# Editing a minibinder against TusD

The target is TusD, a sulfurtransferase complex subunit from Psychrobacter. Every structure and outcome here is a computer prediction, and none was measured at the bench.

Target sequence: MTTTTPLLLITADPSHPLAHLALRYARAYLNGAANSDDIDHTDTNSTGTGGSDNATSEQPLLNVFFYGDSAHIANRLRWQSADQLDLTKEWQSLAEQYQLPLPVCVSTALSRGVSDVDNSSRHQLDGTNLATGFTLVGLSELAMMMQDDCRLIQF

Starting binder, 63 residues: GRRRMVKIFEVPIEEGKKGLDELLDKVARFLIKKFKNKNARVTVEMEEDEKRKKIYIIVFQEV

The two are predicted to dock like this:
């Protein structure tokens, strides 16, 4: 059985309920995937590596990619009132917990005023605001994530 | 594209933030089950109905 890692393509602005659903989807998915298999890899496996298939532990549980208005989620200066979920902090927490990369399309981030050190230096921008855990990448990264029959879910 | 309504979820407005958080988690778990092994493009609309005192989340799938 070939298990295709899902790719969440996140496009919704952080003020839209769909952006909140994307986070909750990712968190629920990762929590469910992590709980299903941690014990089976223990030292008690007396039959060696039997039952292993080609889809081994090197594949990530989930891939995400931020494109368009969702780039605002990666802005550490985006204010959120205390009575609402702070999507930036929630994604940072999820990324730290699961070692989840948070790639953001560089062109859609820059055009929305979200930048890191390298891009601000390259484009002579006065400051940086990319939140820790997010990375600015080209669309070639998204293309590589999609080059097989990936399971794409767009928010 | 066309879109198709998949499901409507609701919660009383009086449950406040806790009720809405639980509703959003319920919707997320539904989407995981609904789109198991499928490609999908999802949109949602959220409405408050003052007369009925409820918040609705309407889930659509693009066809």

The binder meets the target with its first helix and second strand. Along the helix, Leu24, Val27, Ala28, Leu31 and Ile32 cover a helical face of the target that includes Leu21, Arg24 and Tyr25, while binder Asp21 and Asp25 form salt bridges with that arginine. In the strand, Ala40 and Val42 pair with the target backbone at Leu152 and Gln154, and binder Val44 and Met46 reach target Pro17. All edits are made in the binder, starting each round from the best design so far.

Round 1. The edits are lysine 17 to glutamine and methionine 46 to glutamine. Lys17 grazes target Asp83, and Met46 rests against target Pro17. Predicted engagement of the target wanes, and the starting design stays. Gln17 brushes target Asp83 and Gln84, and Gln46 still meets the proline, but binder Val44 loses target Leu21. Removing a positive charge near an aspartate, or putting an amide against a nonpolar ring, could account for the decline.

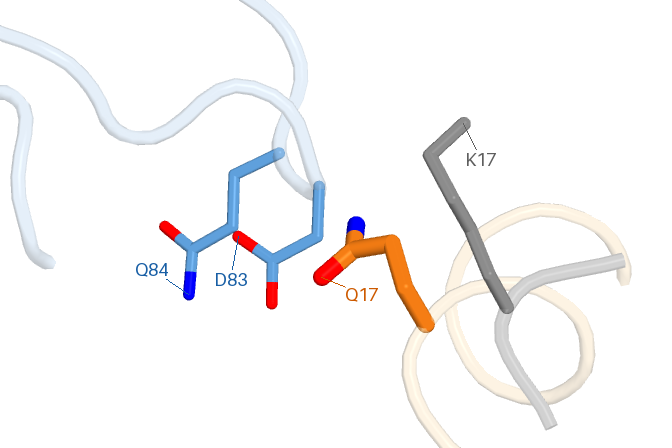
Lysine 17 to glutamine near target Asp83 and Gln84, with the old side chain gray, the new one orange and target residues blue. These views use one predicted model apiece and draw its polar contacts as dashes; the discussion ignores those that don't recur across predictions.

Round 2. Two loop residues change, asparagine 37 to glutamine and asparagine 39 to glutamate. Asn37 skims target Arg151, and Asn39 hydrogen-bonds to the backbone of target Leu152. The model expects binding to hold, and neither edit is kept. Gln37 lightly touches target Thr3 and Arg151, while Glu39 trades the hydrogen bond for contact with Arg151 and Leu152. This loop seems to accept longer polar side chains without profiting from them.

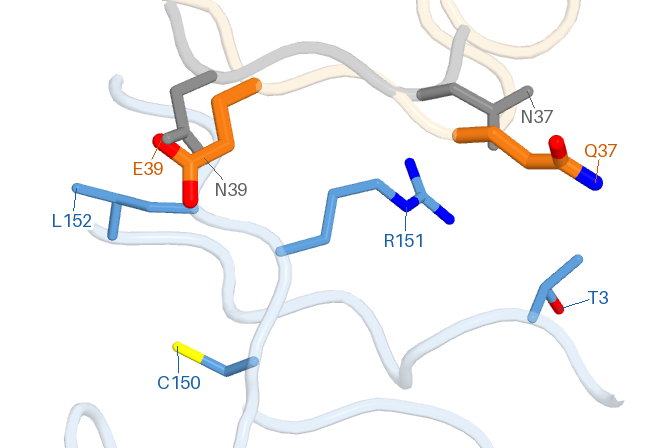
Asparagine 37 to glutamine and asparagine 39 to glutamate, near target Arg151 and Leu152.

Round 3. This round changes leucine 31 to phenylalanine and valine 44 to tyrosine. Leu31 lies against target Tyr25, and Val44 against target Pro17, Leu18 and Leu21. The predicted complex is far less stable, so both edits are dropped. The model cannot place the binder reliably, leaving no contacts to read. Either ring might crowd a space fitted to a smaller side chain.

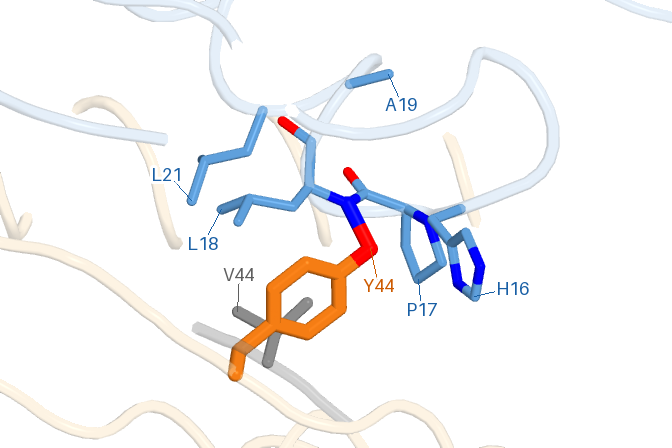
Valine 44 to tyrosine, with target Pro17, Leu18 and Leu21.

Round 4. Next come aspartate 25 to lysine, at a salt bridge with target Arg24, and valine 44 to isoleucine, at the patch around target Leu18. The variant is predicted to bind about as tightly as the starting design, which remains in place. Lys25 puts a like charge beside the arginine, and Ile44 retains target Pro17 and Leu18 but not Leu21. Unless the edits offset each other, this salt bridge is dispensable and isoleucine, branched and nonpolar like valine, is a fair substitute.

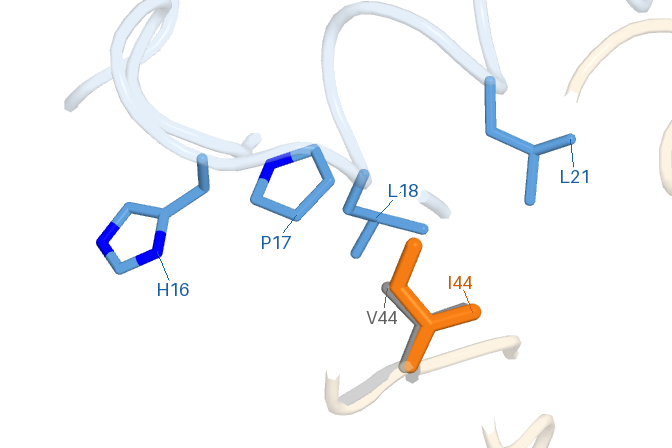
Valine 44 to isoleucine, with target Pro17, Leu18 and Leu21.

Round 5. Both edits lie in the strand, valine 44 to tryptophan and methionine 46 to isoleucine, where the old residues share target Pro17. Together they likely make a much looser binder and are discarded. No dependable arrangement of the chains emerges. Tryptophan may be too bulky at 44, as tyrosine may have been, though Ile46 could contribute.

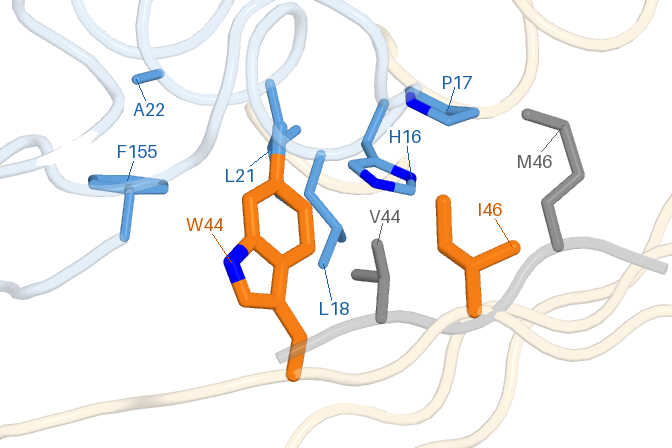
Valine 44 to tryptophan and methionine 46 to isoleucine, near target Pro17, Leu18 and Leu21.

Round 6. The edits are arginine 41 to leucine and valine 44 to serine. Arg41 leans on target Gln154, and Val44 covers the nonpolar patch around target Leu18. Modelled engagement falls sharply, and the starting design stands. The binder's placement is again uncertain. Small, polar serine would cover that patch poorly, suggesting that position 44 needs both the right size and nonpolar character, but the loss of Arg41 may also matter.

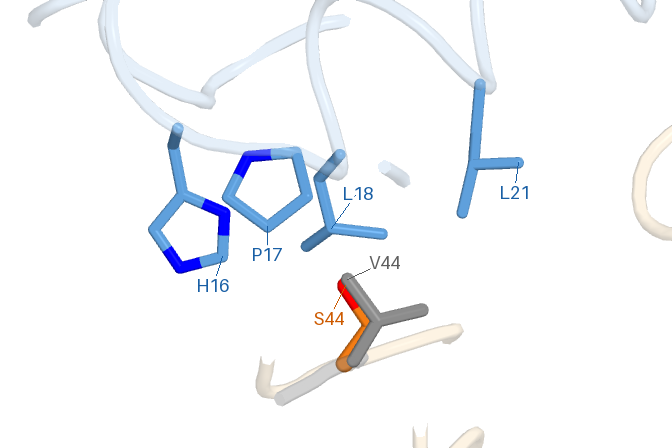
Valine 44 to serine, with target Pro17, Leu18 and Leu21.

Round 7. This round makes phenylalanine 35 to alanine and asparagine 37 to aspartate. Phe35 contacts target Ile153 and hydrogen-bonds through its backbone to target Arg151, which Asn37 only brushes. The model expects binding to rise greatly, and this becomes the best design so far.

Ala35 keeps the backbone bond, Asp37 still only grazes the arginine, and the binder shifts. Binder Leu20 now reaches target Pro17, Leu31 reaches target Phe155, and Arg41 moves from target Gln154 to Leu152. Binder Asn39 loses its bond to Leu152, and Ala40 its bond to Gln154. The new seating may explain the gain, perhaps helped by a negative charge near Arg151, but neither edit can be credited alone.

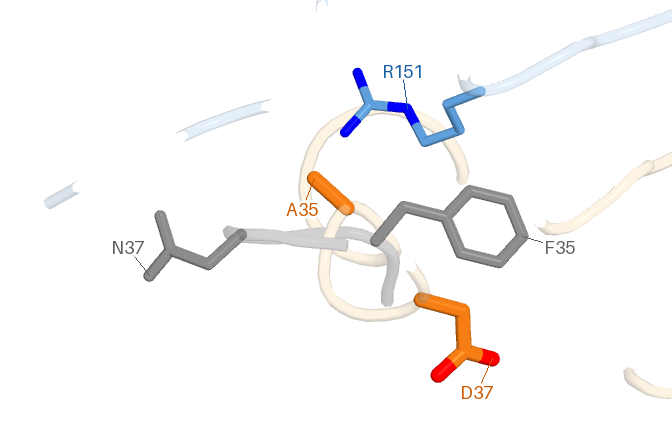
Phenylalanine 35 to alanine and asparagine 37 to aspartate near target Arg151, with the old binder laid onto the new pose.

Round 8. The edits are valine 27 to isoleucine, against target Leu21, and alanine 35 to glutamate, at the backbone bond to target Arg151. The complex is computed to be less stable, and the round 7 design is retained. Ile27 still meets the leucine, but Glu35 makes no lasting contact. Losing the backbone bond is a plausible cost, and the nearby arginine offers no salt bridge in return.

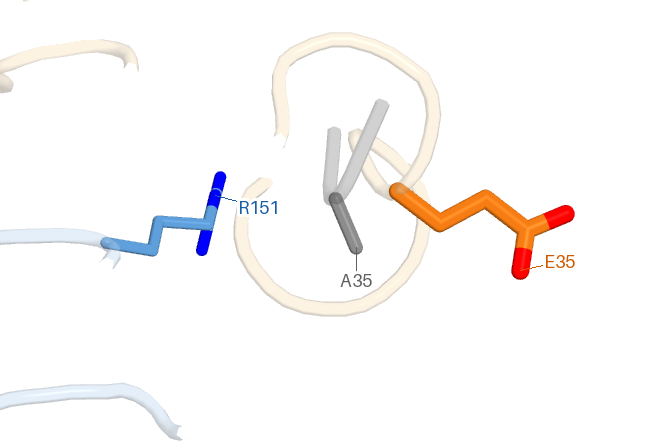
Alanine 35 to glutamate, near target Arg151.

Round 9. Two helix residues change, leucine 24 to tryptophan and alanine 28 to tryptophan. Both touch target Arg24, and the leucine also meets target Leu21. The variant is predicted to bind far more loosely and is set aside. The model finds no convincing docking, probably because such large rings on successive turns would hold the helices apart.

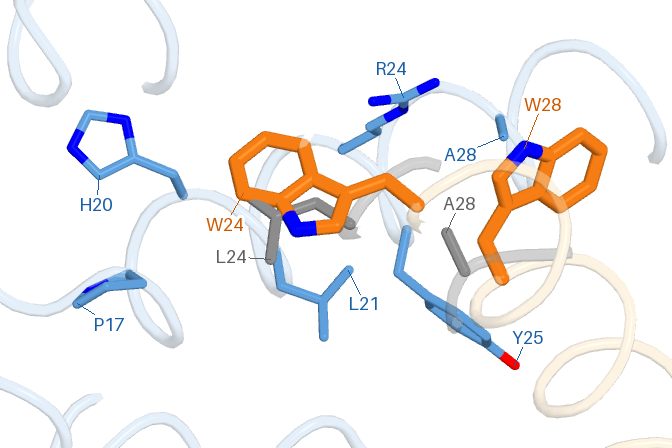
Leucine 24 to tryptophan and alanine 28 to tryptophan, facing target Leu21, Arg24 and Tyr25.

Round 10. The edits are lysine 17 to tyrosine and valine 44 to tryptophan. Lys17 now has no persistent partner, while Val44 shares a backbone hydrogen bond with target Gln154 and lies against target Phe155. The pair likely makes a much looser binder, and neither is kept. The complex cannot be modelled with confidence. Since tryptophan 44 has now had this result with different companion edits, its bulk is the likelier cause.

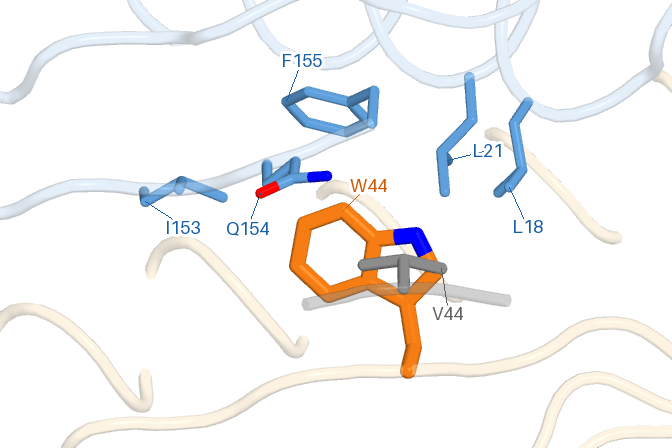
Valine 44 to tryptophan, with target Leu18, Gln154 and Phe155.

Round 11. Here the edits are lysine 17 to arginine, at a position free of steady contact, and alanine 28 to glycine, against target Arg24. Predicted engagement wanes greatly, and both are dropped. Arg17 finds no partner either, and Gly28 only skims target Leu21. Glycine removes a contacting methyl group and tends to destabilize helices. With round 9, this suggests that position 28 wants a small side chain.

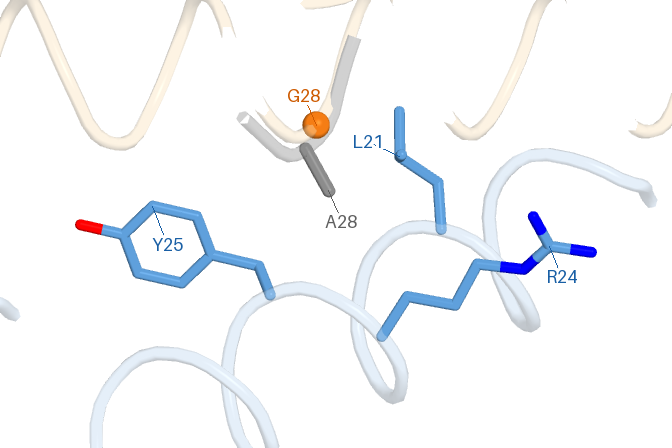
Alanine 28 to glycine, facing target Leu21, Arg24 and Tyr25.

Round 12. The edits are leucine 31 to tyrosine and asparagine 39 to serine. Leu31 sits against target Tyr25 and Phe155, and Asn39 brushes target Asp149. The model expects binding to fall steeply, so the round 7 design stays. No trustworthy pose remains. A larger ring bearing a hydroxyl may fit badly beside the target's aromatic residues, although the serine's share is unknown.

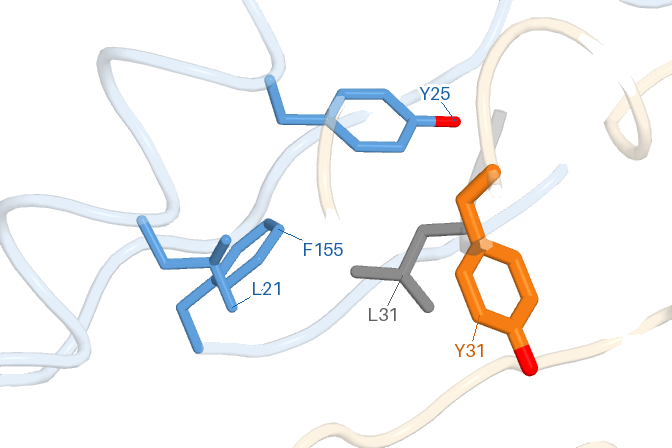
Leucine 31 to tyrosine, with target Leu21, Tyr25 and Phe155.

Round 13. This round changes aspartate 21 to serine, at a salt bridge with target Arg24, and leucine 31 to phenylalanine, beside target Tyr25 and Phe155. The modelled complex is less stable, and the edits are not adopted. Ser21 hydrogen-bonds to the arginine but cannot pair with its charge. Phe31 keeps Tyr25 and exchanges Phe155 for target Ile153. Either change could be costly, and each variant with a ring at 31 has fared worse than its leucine parent.

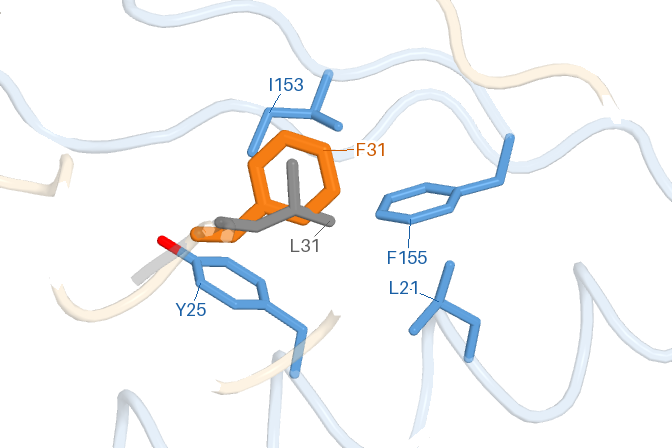
Leucine 31 to phenylalanine, with target Tyr25, Ile153 and Phe155.

Round 14. The edits are leucine 24 to tyrosine and isoleucine 32 to leucine. Leu24 touches target Leu21 and Arg24, and Ile32 touches target Tyr25 and Ala28. The variant is predicted to bind much more loosely and is discarded. Tyr24 adds target His20, and Leu32 swaps target Ala28 for Tyr29. Meanwhile binder Leu20 loses target Pro17, and binder Ala28 loses target Arg24. The ring may gain its own contact by displacing its neighbors, though Leu32 could also alter the fit.

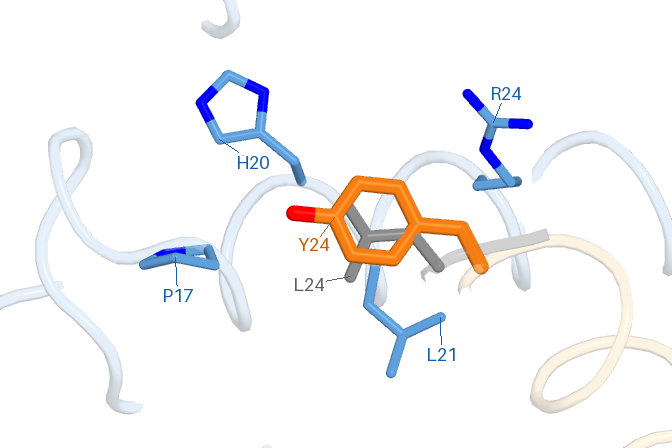
Leucine 24 to tyrosine, with target His20, Leu21 and Arg24.

Round 15. Next are alanine 35 to phenylalanine, at the backbone bond to target Arg151, and glutamate 50 to leucine, in a loop with no regular target contact. They likely make a tighter binder, and this variant becomes the best design so far. Phe35 keeps the same bond and Leu50 finds no steady partner, so the contacts do not explain the gain. The return of phenylalanine does suggest that its removal was not essential to the advance in round 7.

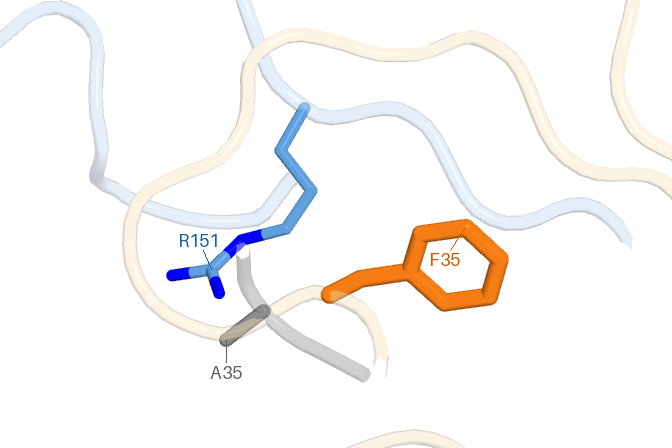
Alanine 35 to phenylalanine, near target Arg151.

Round 16. The edits are asparagine 39 to glycine and glutamate 45 to glycine. Asn39 rests on target Asp149, and Glu45 grazes target Leu18. Computed engagement wanes, and the round 15 design stays. Gly45 remains a glancing contact, while Gly39 and binder Arg41 gain hydrogen bonds to the backbone of target Cys150. The flexibility of glycine, particularly within a strand, may cost more than those bonds repay.

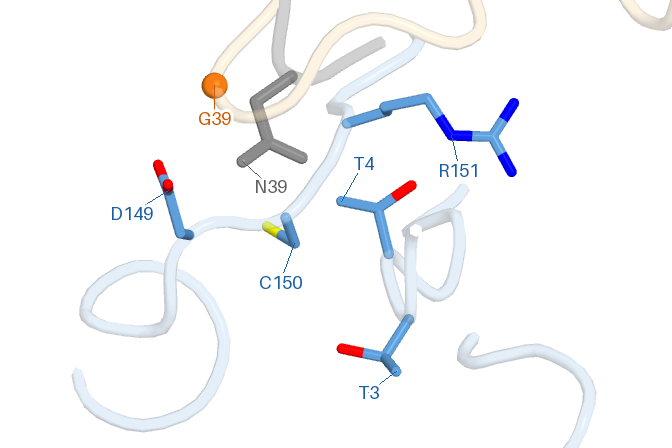
Asparagine 39 to glycine, near target Asp149, Cys150 and Arg151.

Round 17. This round makes leucine 20 to isoleucine, against target Pro17, and phenylalanine 35 to glutamate, at the backbone bond to target Arg151. The model expects a large fall in binding, and neither edit is kept. Ile20 preserves its contact. Glu35 meets target Tyr29 but loses the bond, and binder Ala28 loses target Arg24. The echo of round 8 points toward the glutamate, even though binder Lys34 picks up a backbone bond to Arg151.

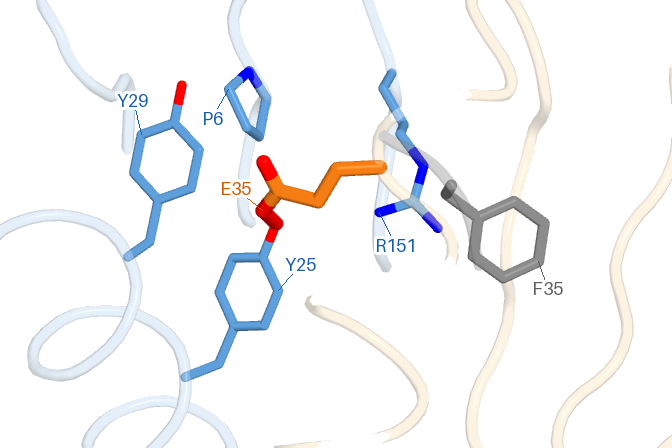
Phenylalanine 35 to glutamate, with target Tyr25, Tyr29 and Arg151.

Round 18. The edits are leucine 24 to methionine, against target Leu21 and Arg24, and methionine 46 to tyrosine, against target His16, Pro17 and Leu18. The predicted complex is about equally stable, so the edits are not carried forward. Met24 extends to target Pro17 and His20, and Tyr46 keeps the old partners. Flexible methionine may adapt at 24 where rigid rings cannot, while position 46 appears to have room for a ring.

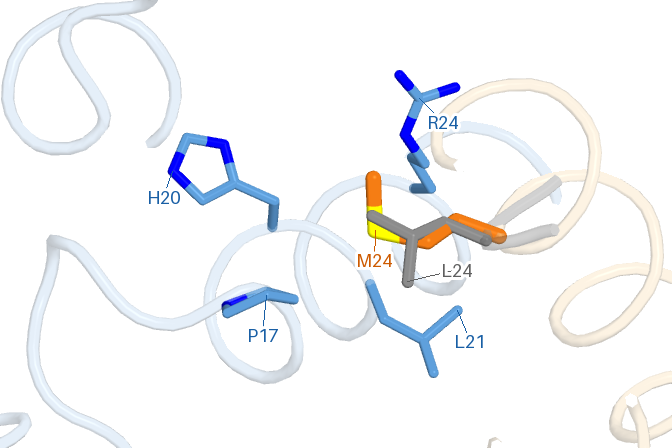
Leucine 24 to methionine, with target Pro17, His20, Leu21 and Arg24.

The best design overall comes from round 15. It has a confidently modelled interface and is predicted to bind far better than the start, yet differs only by asparagine 37 to aspartate and glutamate 50 to leucine.

Final binder: GRRRMVKIFEVPIEEGKKGLDELLDKVARFLIKKFKDKNARVTVEMEEDLKRKKIYIIVFQEV

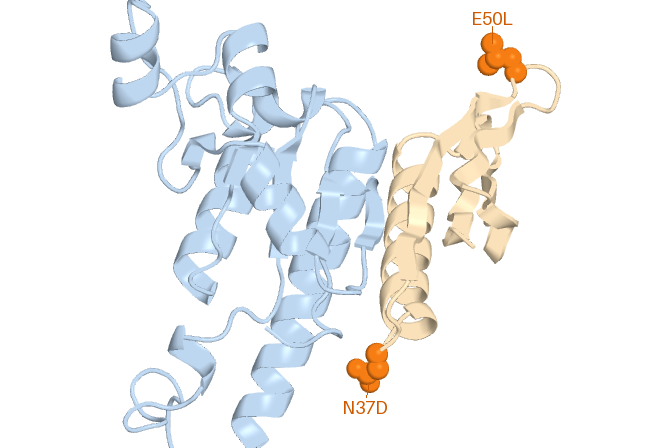
The final complex, with the target pale blue, the binder pale orange and side chains that differ from the start as orange spheres.

The predictions favor a binder that lays a nonpolar helix face over target Pro17, Leu21, Tyr25 and Phe155, and pairs its strand backbone at positions 40, 42 and 44 with target Leu152 and Gln154. Because edits came in pairs, the preferences at single positions are inferences. On the helix, the favored residues are leucine at 20 and 31, leucine or methionine at 24, valine at 27, alanine at 28 and isoleucine at 32. On the strand, position 44 suits valine or isoleucine, and 46 suits methionine or tyrosine.

Around this core, the predictions favor aspartate at binder position 21 for target Arg24, while the charge at 25 seems less important. Near target Arg151, they favor aspartate at 37 and phenylalanine or alanine at 35, both of which keep the backbone bond. They disfavor aromatic rings at binder positions 24, 28, 31 and 44, serine at 44, glutamate at 35, and glycine in the contacting helix or strand.